Designing a minibinder for a Bacteroidota coat protein

The binder covers a largely helical surface, with adjoining loops, in the N-terminal part of a Bacteroidota coat protein.

Target: MVRTKGGISKDRINNDPAFVRTRENGSEFGHSANAGKMLRVAVRNMLMNAKDGRVTSRLTQLMGKIKNYDTTSVRGERKVAIGLADDDAKVLLKGFDFNNRALIGSVMFAPFTLDQVTGEIDFASLVTANDISHARGATHVSLQSAFLDLDFASGINAIEYSGKTNLTIDSTVTSATLTPAGVPAGSGNKIYLIMLEFFQEINGVQYSLKNGAYNVLAIVGVDSI

Starting binder, 63 residues: MDDEDERIEKMLKRAESLYENGEPERAYRIVAKIFRMMNYDIDQFSGLSLDRLFDLIKAYLGD

Backbone model:
């Protein structure tokens, strides 16, 4: 039988006990999509220059995995906010790359520290030409951090950014300290991000390399994880 | 909105128009394609009405 209708009638589908599992799946899909939206909205300023064309679907699927850590709600009503109390769910969120063309683990090889009280990220020793994988033509890289509080139950968020540290791509030994402007307000999840943007300088003006195709935006910490 | 999300939005509007004009089978084929683009198995939603499937896609798009 070809399933061309997606359902027969609204009254039958909505009220038929045989479709309980289908209604549960629909509810949790909608919830997962909304949770992904909350995160994209919260980091919109960074995201517009460091994303791939499938970030919406990848986040929706990630949130679907995270809500599965909610063991207290009935099926169909599992929540990302409740699932994120589990440290394993926090590990799933930590390490998410908003741009699959530029994974932080494949781009940034310098060690860094994260102060989870202040959100400060410190690269104590950095040689950009050696420690940062970059596309041909890149002459400069900008580093920025963000410290986000996001309540996945309400969508309320606050975010604090560091300044952008612009570095020449060369063999100079340097350092970079990325200090958010403050601690974000709220009692949601604390989420820590790093962004790398690549530029080509021509006649003293820096232009985004390939419209940001190789820019990095990644979550590097979630709460105490 | 991503380029893929913009394409999905156009496809959803076409599917809604087909549904409103009495062509639900054509609308469903577009919806099935949308779910494949979102990397979801539409069979986990089998039995939902087209109206409900439209609502899921709108939630995905952030509407």
């Amino acid at each position: 039988m070809v399933r061309t209708k997606g359902g027969i009638s609204k009254d039958r589908i909505n009220n038929d006990p045989a479709f309980v599992r289908t209604r549960e799946n629909g509810s949790e899909f909608g919830h997962s999509a909304n949770a992904g939206k909350m995160l994209r909205v919260a980091v919109r300023n960074m995201l517009m220059n460091a994303k791939d064309g499938r970030v919406t679907s990848r986040l929706t699927q990630l949130m679907g995995k995270i809500k599965n850590y909610d063991t207290t709600s009935v099926r169909g009503e599992r929540k990302v906010a409740i699932g994120l109390a589990d440290d394993d769910a926090k590990v799933l969120l930590k390490g998410f790359d908003f741009n699959n063309r530029a994974l932080i683990g494949s781009v940034m090889f310098a060690p860094f520290t994260l102060d989870q009280v202040t959100g400060e990220i410190d690269f104590a020793s950095l040689v950009t030409a050696n420690d940062i994988s970059h596309a041909r033509g890149a002459t400069h890289v900008s580093l920025q951090s963000a410290f986000l509080d996001l309540d996945f139950a309400s969508g309320i968020n606050a975010i604090e950014y560091s300044g952008k540290t612009n570095l020449t791509i060369d063999s100079t030994v340097t350092s970079a300290t990325l200090t958010p402007a403050g601690v974000p307000a709220g009692s949601g999840n604390k989420i820590y991000l790093i962004m790398l943007e690549f530029f080509q300088e021509i006649n003293g003006v820096q232009y985004s390399l390939k419209n940001g195709a190789y820019n990095v935006l990644a979550i590097v910490g979630v709460d105490s994880i | 909105m991503d380029d893929e999300d913009e394409r999905i939005e156009k496809m959803l509007k076409r599917a809604e128009s087909l549904y409103e004009n009495g062509e639900p089978e054509r609308a469903y084929r577009i919806v099935a394609k949308i779910f494949r683009m979102m990397n979801y198995d539409i069979d986990q939603f089998s039995g939902l009405s087209l109206d409900r499937l439209f609502d899921l896609i709108k939630a995905y798009l952030g509407d």

All structures and outcomes here are computed predictions, not measurements. Each mutant is built from and compared with the incumbent, the best design so far. Mutated residues belong to the binder, and their contact partners to the target.

What follows from Tyr28 to His and Ser49 to Gln? Both original residues graze target Gly6, and Ser49 also brushes Gly7 and Ile13.

Prediction: Computed binding falls sharply, and no reliable complex emerges. Such faint contacts do not explain the loss.

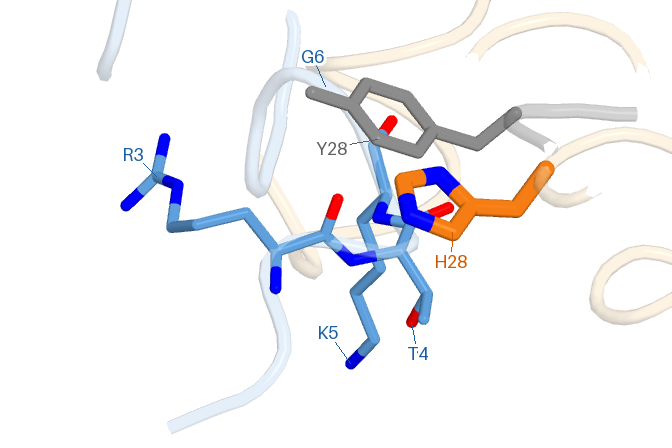
Tyr28 to His, overlaid on the incumbent's pose near target Arg3 to Gly6, with the old side chain gray, the new orange and target residues blue. These views use one predicted model apiece and draw its polar contacts as dashes; only those that persist from model to model count as bonds in the text.

How does Asn39 to Trp with Tyr60 to Asn fare? Asn39's backbone hydrogen-bonds to target Gln61. Tyr60 lies against Phe29, Thr56, Ser57 and Thr60, bonding to Ser57's backbone.

Prediction: The pair is predicted to be very damaging, leaving the pose uncertain. Asparagine may be too small to replace the ring, though the bulky tryptophan could also be responsible.

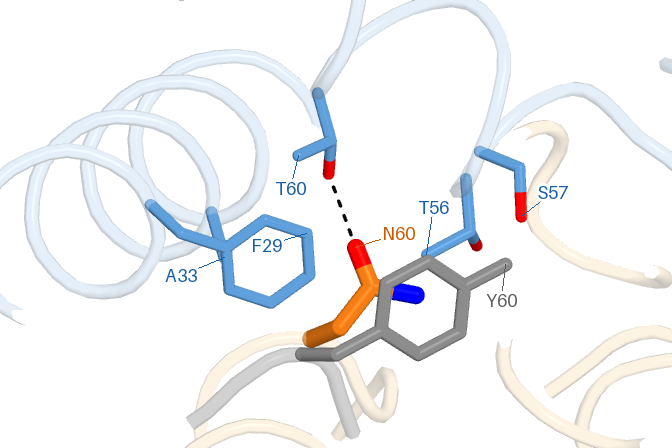
Tyr60 to Asn near target Phe29, Thr56, Ser57 and Thr60.

What about Asp5 to Thr and Phe35 to Arg? Asp5 touches and hydrogen-bonds to target Thr56, while Phe35 skims Phe29.

Prediction: Computed binding drops steeply, with no dependable pose. Threonine may not reach Thr56, or arginine's charge may suit the nonpolar Phe29 poorly.

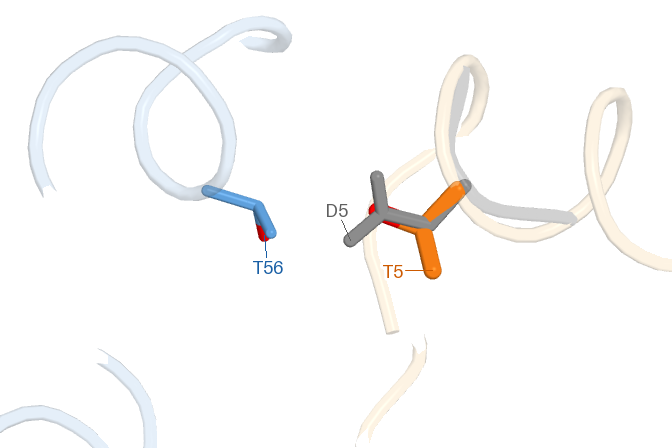
Asp5 to Thr, overlaid on the incumbent's pose beside target Thr56.

Where do Glu25 to Asp and Leu56 to Phe lead? Glu25 has no lasting target contact, and Leu56 rests on target Gly26 and Phe29.

Prediction: This mutant is expected to be severely damaging and cannot be placed reliably. A rigid ring may crowd the space leucine fills.

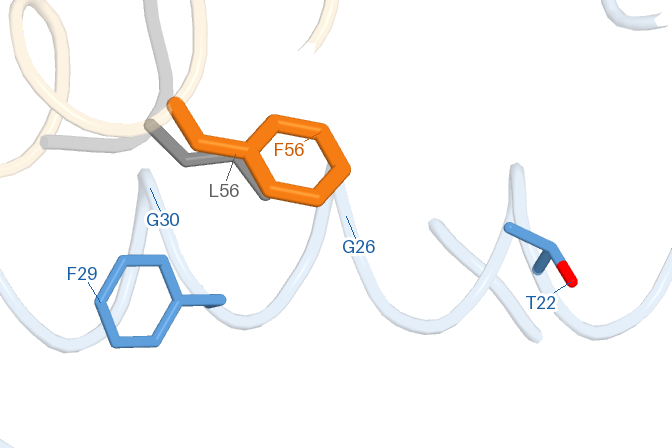
Leu56 to Phe near target Thr22, Gly26, Phe29 and Gly30.

What happens with Phe35 to Met and Gly62 to Tyr? Phe35 lightly touches target Phe29, and Gly62's backbone hydrogen-bonds to Lys37.

Prediction: Computed binding goes far down, and the pose is unresolved. The binder's tail may need glycine's flexibility, or helix 2 its ring.

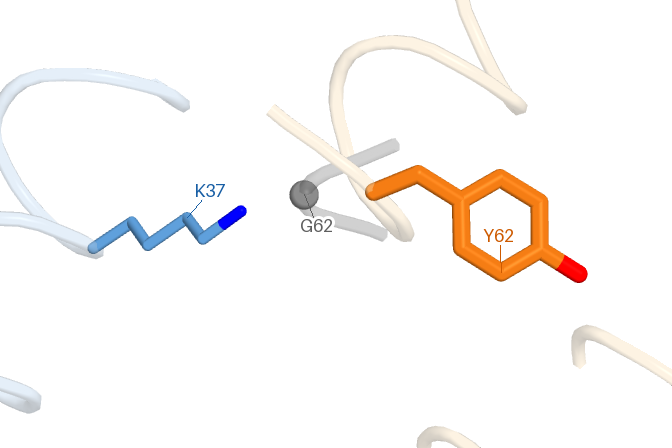
Gly62 to Tyr beside target Lys37.

How do Glu25 to Ile and Tyr40 to Ala compare? Glu25 makes no steady contact, whereas Tyr40 packs against target Phe29, Thr60 and Gln61.

Prediction: Heavy damage is predicted, without a trustworthy complex. Alanine probably leaves a gap, although both mutants altering Glu25 fare badly, so that position may matter too.

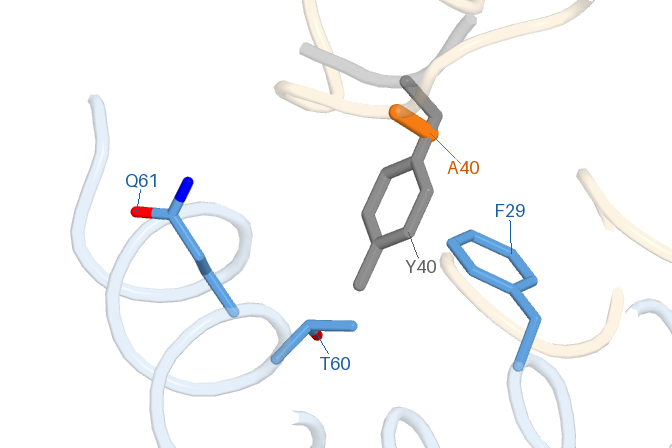
Tyr40 to Ala near target Phe29, Thr60 and Gln61.

What comes of Glu4 to His and Ala59 to Ile? Glu4 forms a salt bridge with target Arg54, and Ala59 just reaches Gly30 and Ala33.

Prediction: Computed binding goes up greatly, making this the incumbent. His4 packs against and hydrogen-bonds to Arg54, Ile59 settles on Gly30, and binder Leu48 gains contact with Arg23. Isoleucine plausibly fills the room over a glycine, which has no side chain, but either mutation could drive the gain.

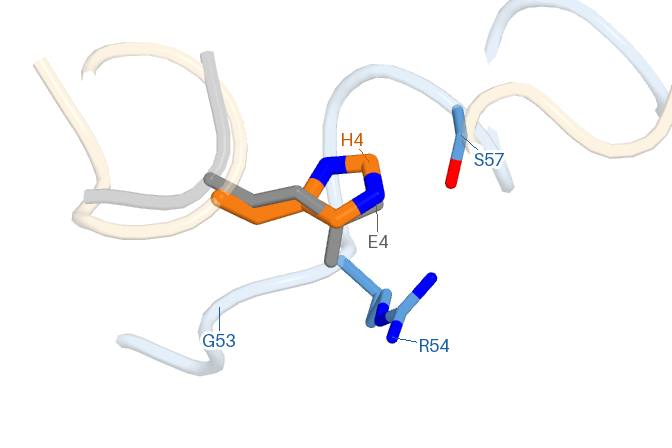
Glu4 to His near target Gly53, Arg54 and Ser57.

What is the effect of Met38 to Asn and Asn39 to Leu? Met38 leans on target Phe29, while Asn39 touches Gln61 and bonds to it through the backbone.

Prediction: The mutations are predicted to be strongly damaging. Asn38 meets Ser57 instead of Phe29, Leu39 touches Gln61 without the bond, and binder Leu50 picks up Gly6. Losing nonpolar cover on Phe29 is a likely cost.

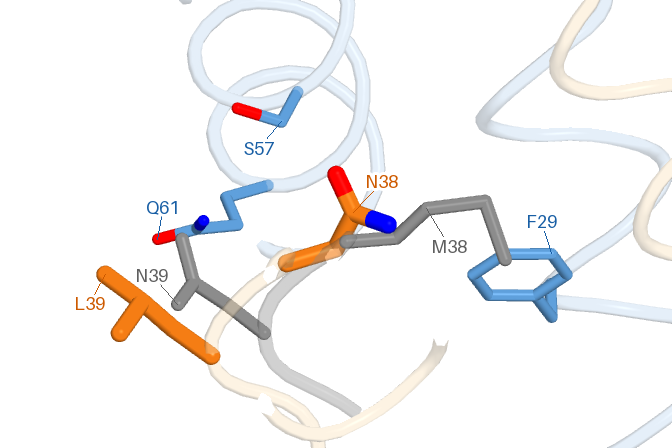
Met38 to Asn and Asn39 to Leu near target Phe29, Ser57 and Gln61.

How does the binder respond to Asn39 to Gly and Phe45 to Pro? Asn39 contacts target Gln61, and Phe45 covers Asn25, Gly26 and Phe29.

Prediction: Computed binding plunges, leaving no credible pose. Proline removes a broad ring and constrains the backbone, which may disrupt this loop.

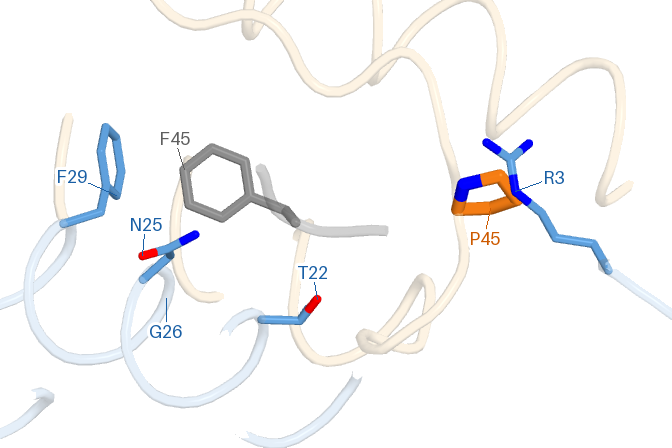
Phe45 to Pro, overlaid on the incumbent's pose near target Asn25, Gly26 and Phe29.

What about Tyr40 to Ile with Phe45 to Glu? Both rings touch target Phe29, with Tyr40 also on Thr60 and Gln61, and Phe45 on Asn25 and Gly26.

Prediction: A large fall in computed binding comes with an uncertain pose. Removing both rings and putting a charge beside Phe29 probably spoils the nonpolar packing.

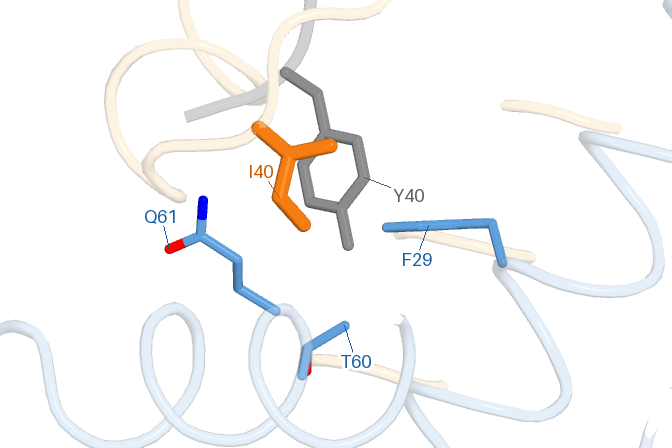
Tyr40 to Ile near target Phe29, Thr60 and Gln61.

What do Phe35 to Met and Gly62 to Phe do? In the incumbent, Phe35 sits against target Phe29, and Gly62's backbone bonds to Lys37.

Prediction: This pairing is predicted to be highly damaging. Phe62 keeps the bond, but Met35 loses steady contact. That points toward position 35, though both Met35 mutants also carry a ring at 62.

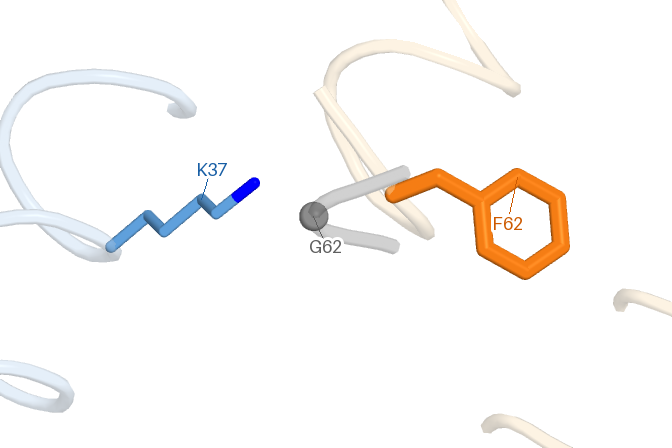
Gly62 to Phe beside target Lys37.

What results from Gln44 to Met and Tyr60 to His? Gln44's backbone bonds to target Asn25. Tyr60 touches Phe29, Thr56 and Ser57, bonding to Ser57's backbone.

Prediction: Computed binding rises, and this mutant becomes the incumbent. Met44 retains the backbone bond. His60 keeps the packing, extends it to Thr60 and hydrogen-bonds to Ser57 and Thr60. A compact polar ring seems suited to these hydroxyl-bearing residues, though its contribution is not isolated.

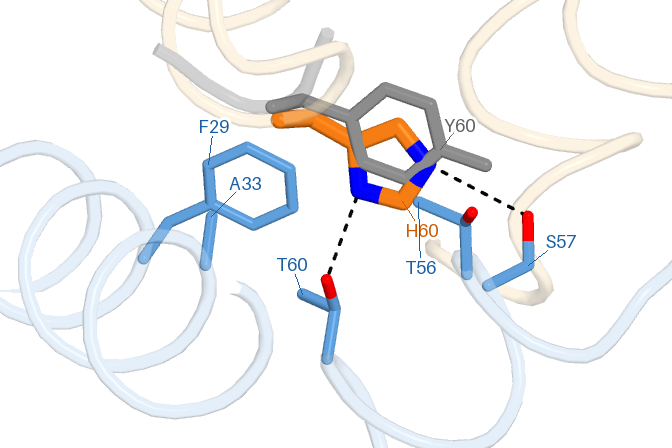
Tyr60 to His near target Phe29, Thr56, Ser57 and Thr60.

How do Asp2 to Thr and Asn39 to Gly fare? Asp2 now lacks a steady contact, and Asn39 rests against target Gln61.

Prediction: The pair is predicted to be advantageous and is carried forward. Thr2 packs on Lys51 and Gly53, bonding to Gly53's backbone, perhaps helped by shedding a negative charge near target Asp52. Gly39 only grazes Gln61, while binder Met38 regains a backbone bond to it. Gly39's presence here suggests that proline caused the earlier loss.

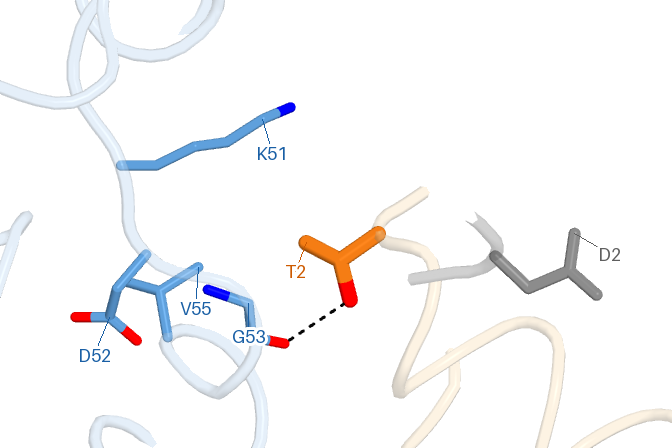
Asp2 to Thr, with the old binder overlaid on the new pose, near target Lys51, Asp52 and Gly53.

What follows from Tyr40 to Phe and Arg52 to Tyr? Tyr40 packs on target Phe29, Thr60 and Gln61 and bonds to Thr60's backbone. Arg52 brushes Gly26 and Ser27.

Prediction: Both together are predicted to be tolerated, and the incumbent stays. Phe40 preserves the packing without the bond, and Tyr52 rests on Gly26. The ring at 40 appears to matter more than its hydroxyl.

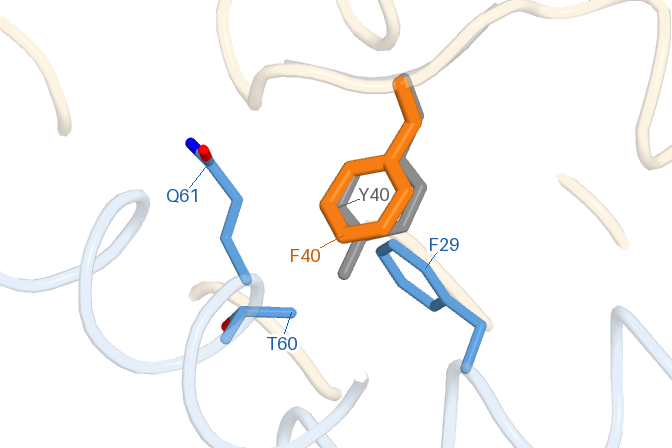
Tyr40 to Phe near target Phe29, Thr60 and Gln61.

What about Ser17 to Arg and Arg29 to Glu? Neither binder residue steadily touches the target.

Prediction: Computed binding is essentially unchanged, so the incumbent remains. Neither replacement makes steady contact, which probably explains the indifference.

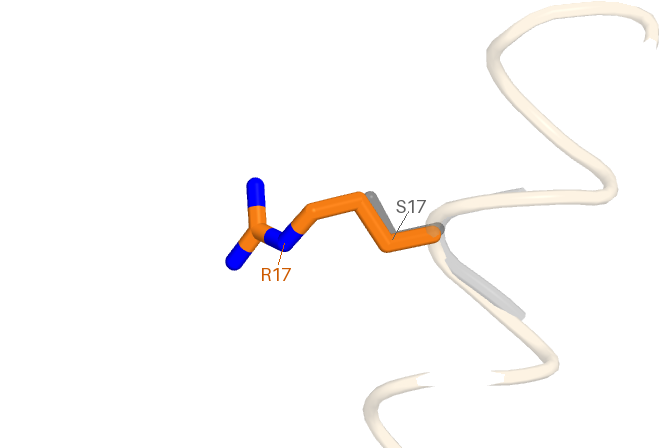
Ser17 to Arg, with no target residue close enough to draw.

The best design carries Asp2 to Thr, Glu4 to His, Asn39 to Gly, Gln44 to Met, Ala59 to Ile and Tyr60 to His. Its modelled interface is confident, and its computed binding is far above the start.

Final binder: MTDHDERIEKMLKRAESLYENGEPERAYRIVAKIFRMMGYDIDMFSGLSLDRLFDLIKIHLGD

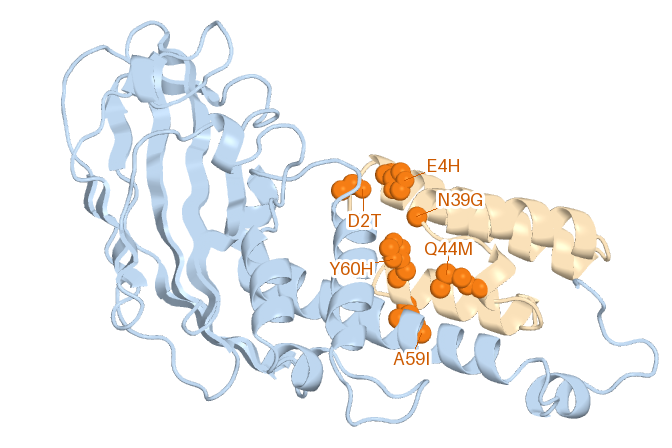
The final complex, with the target pale blue, the binder pale orange and changed side chains as orange spheres.

The predictions favor nonpolar cover around target Phe29 from binder Phe35, Met38, Phe45, Leu56 and an aromatic ring at 40, with Ile59 over target Gly30. On the polar side, they favor binder His60 against target Ser57 and Thr60, Asp5 at Thr56, His4 at Arg54 and Thr2 at Gly53. Backbone bonds from binder positions 38, 44, 46 and 62 hold target Gln61, Asn25, Thr22 and Lys37, respectively.

Since every mutation comes paired, single-position preferences remain inferences. The predictions argue against small or charged replacements around target Phe29, proline at binder position 45, and rings at binder positions 56 and 62.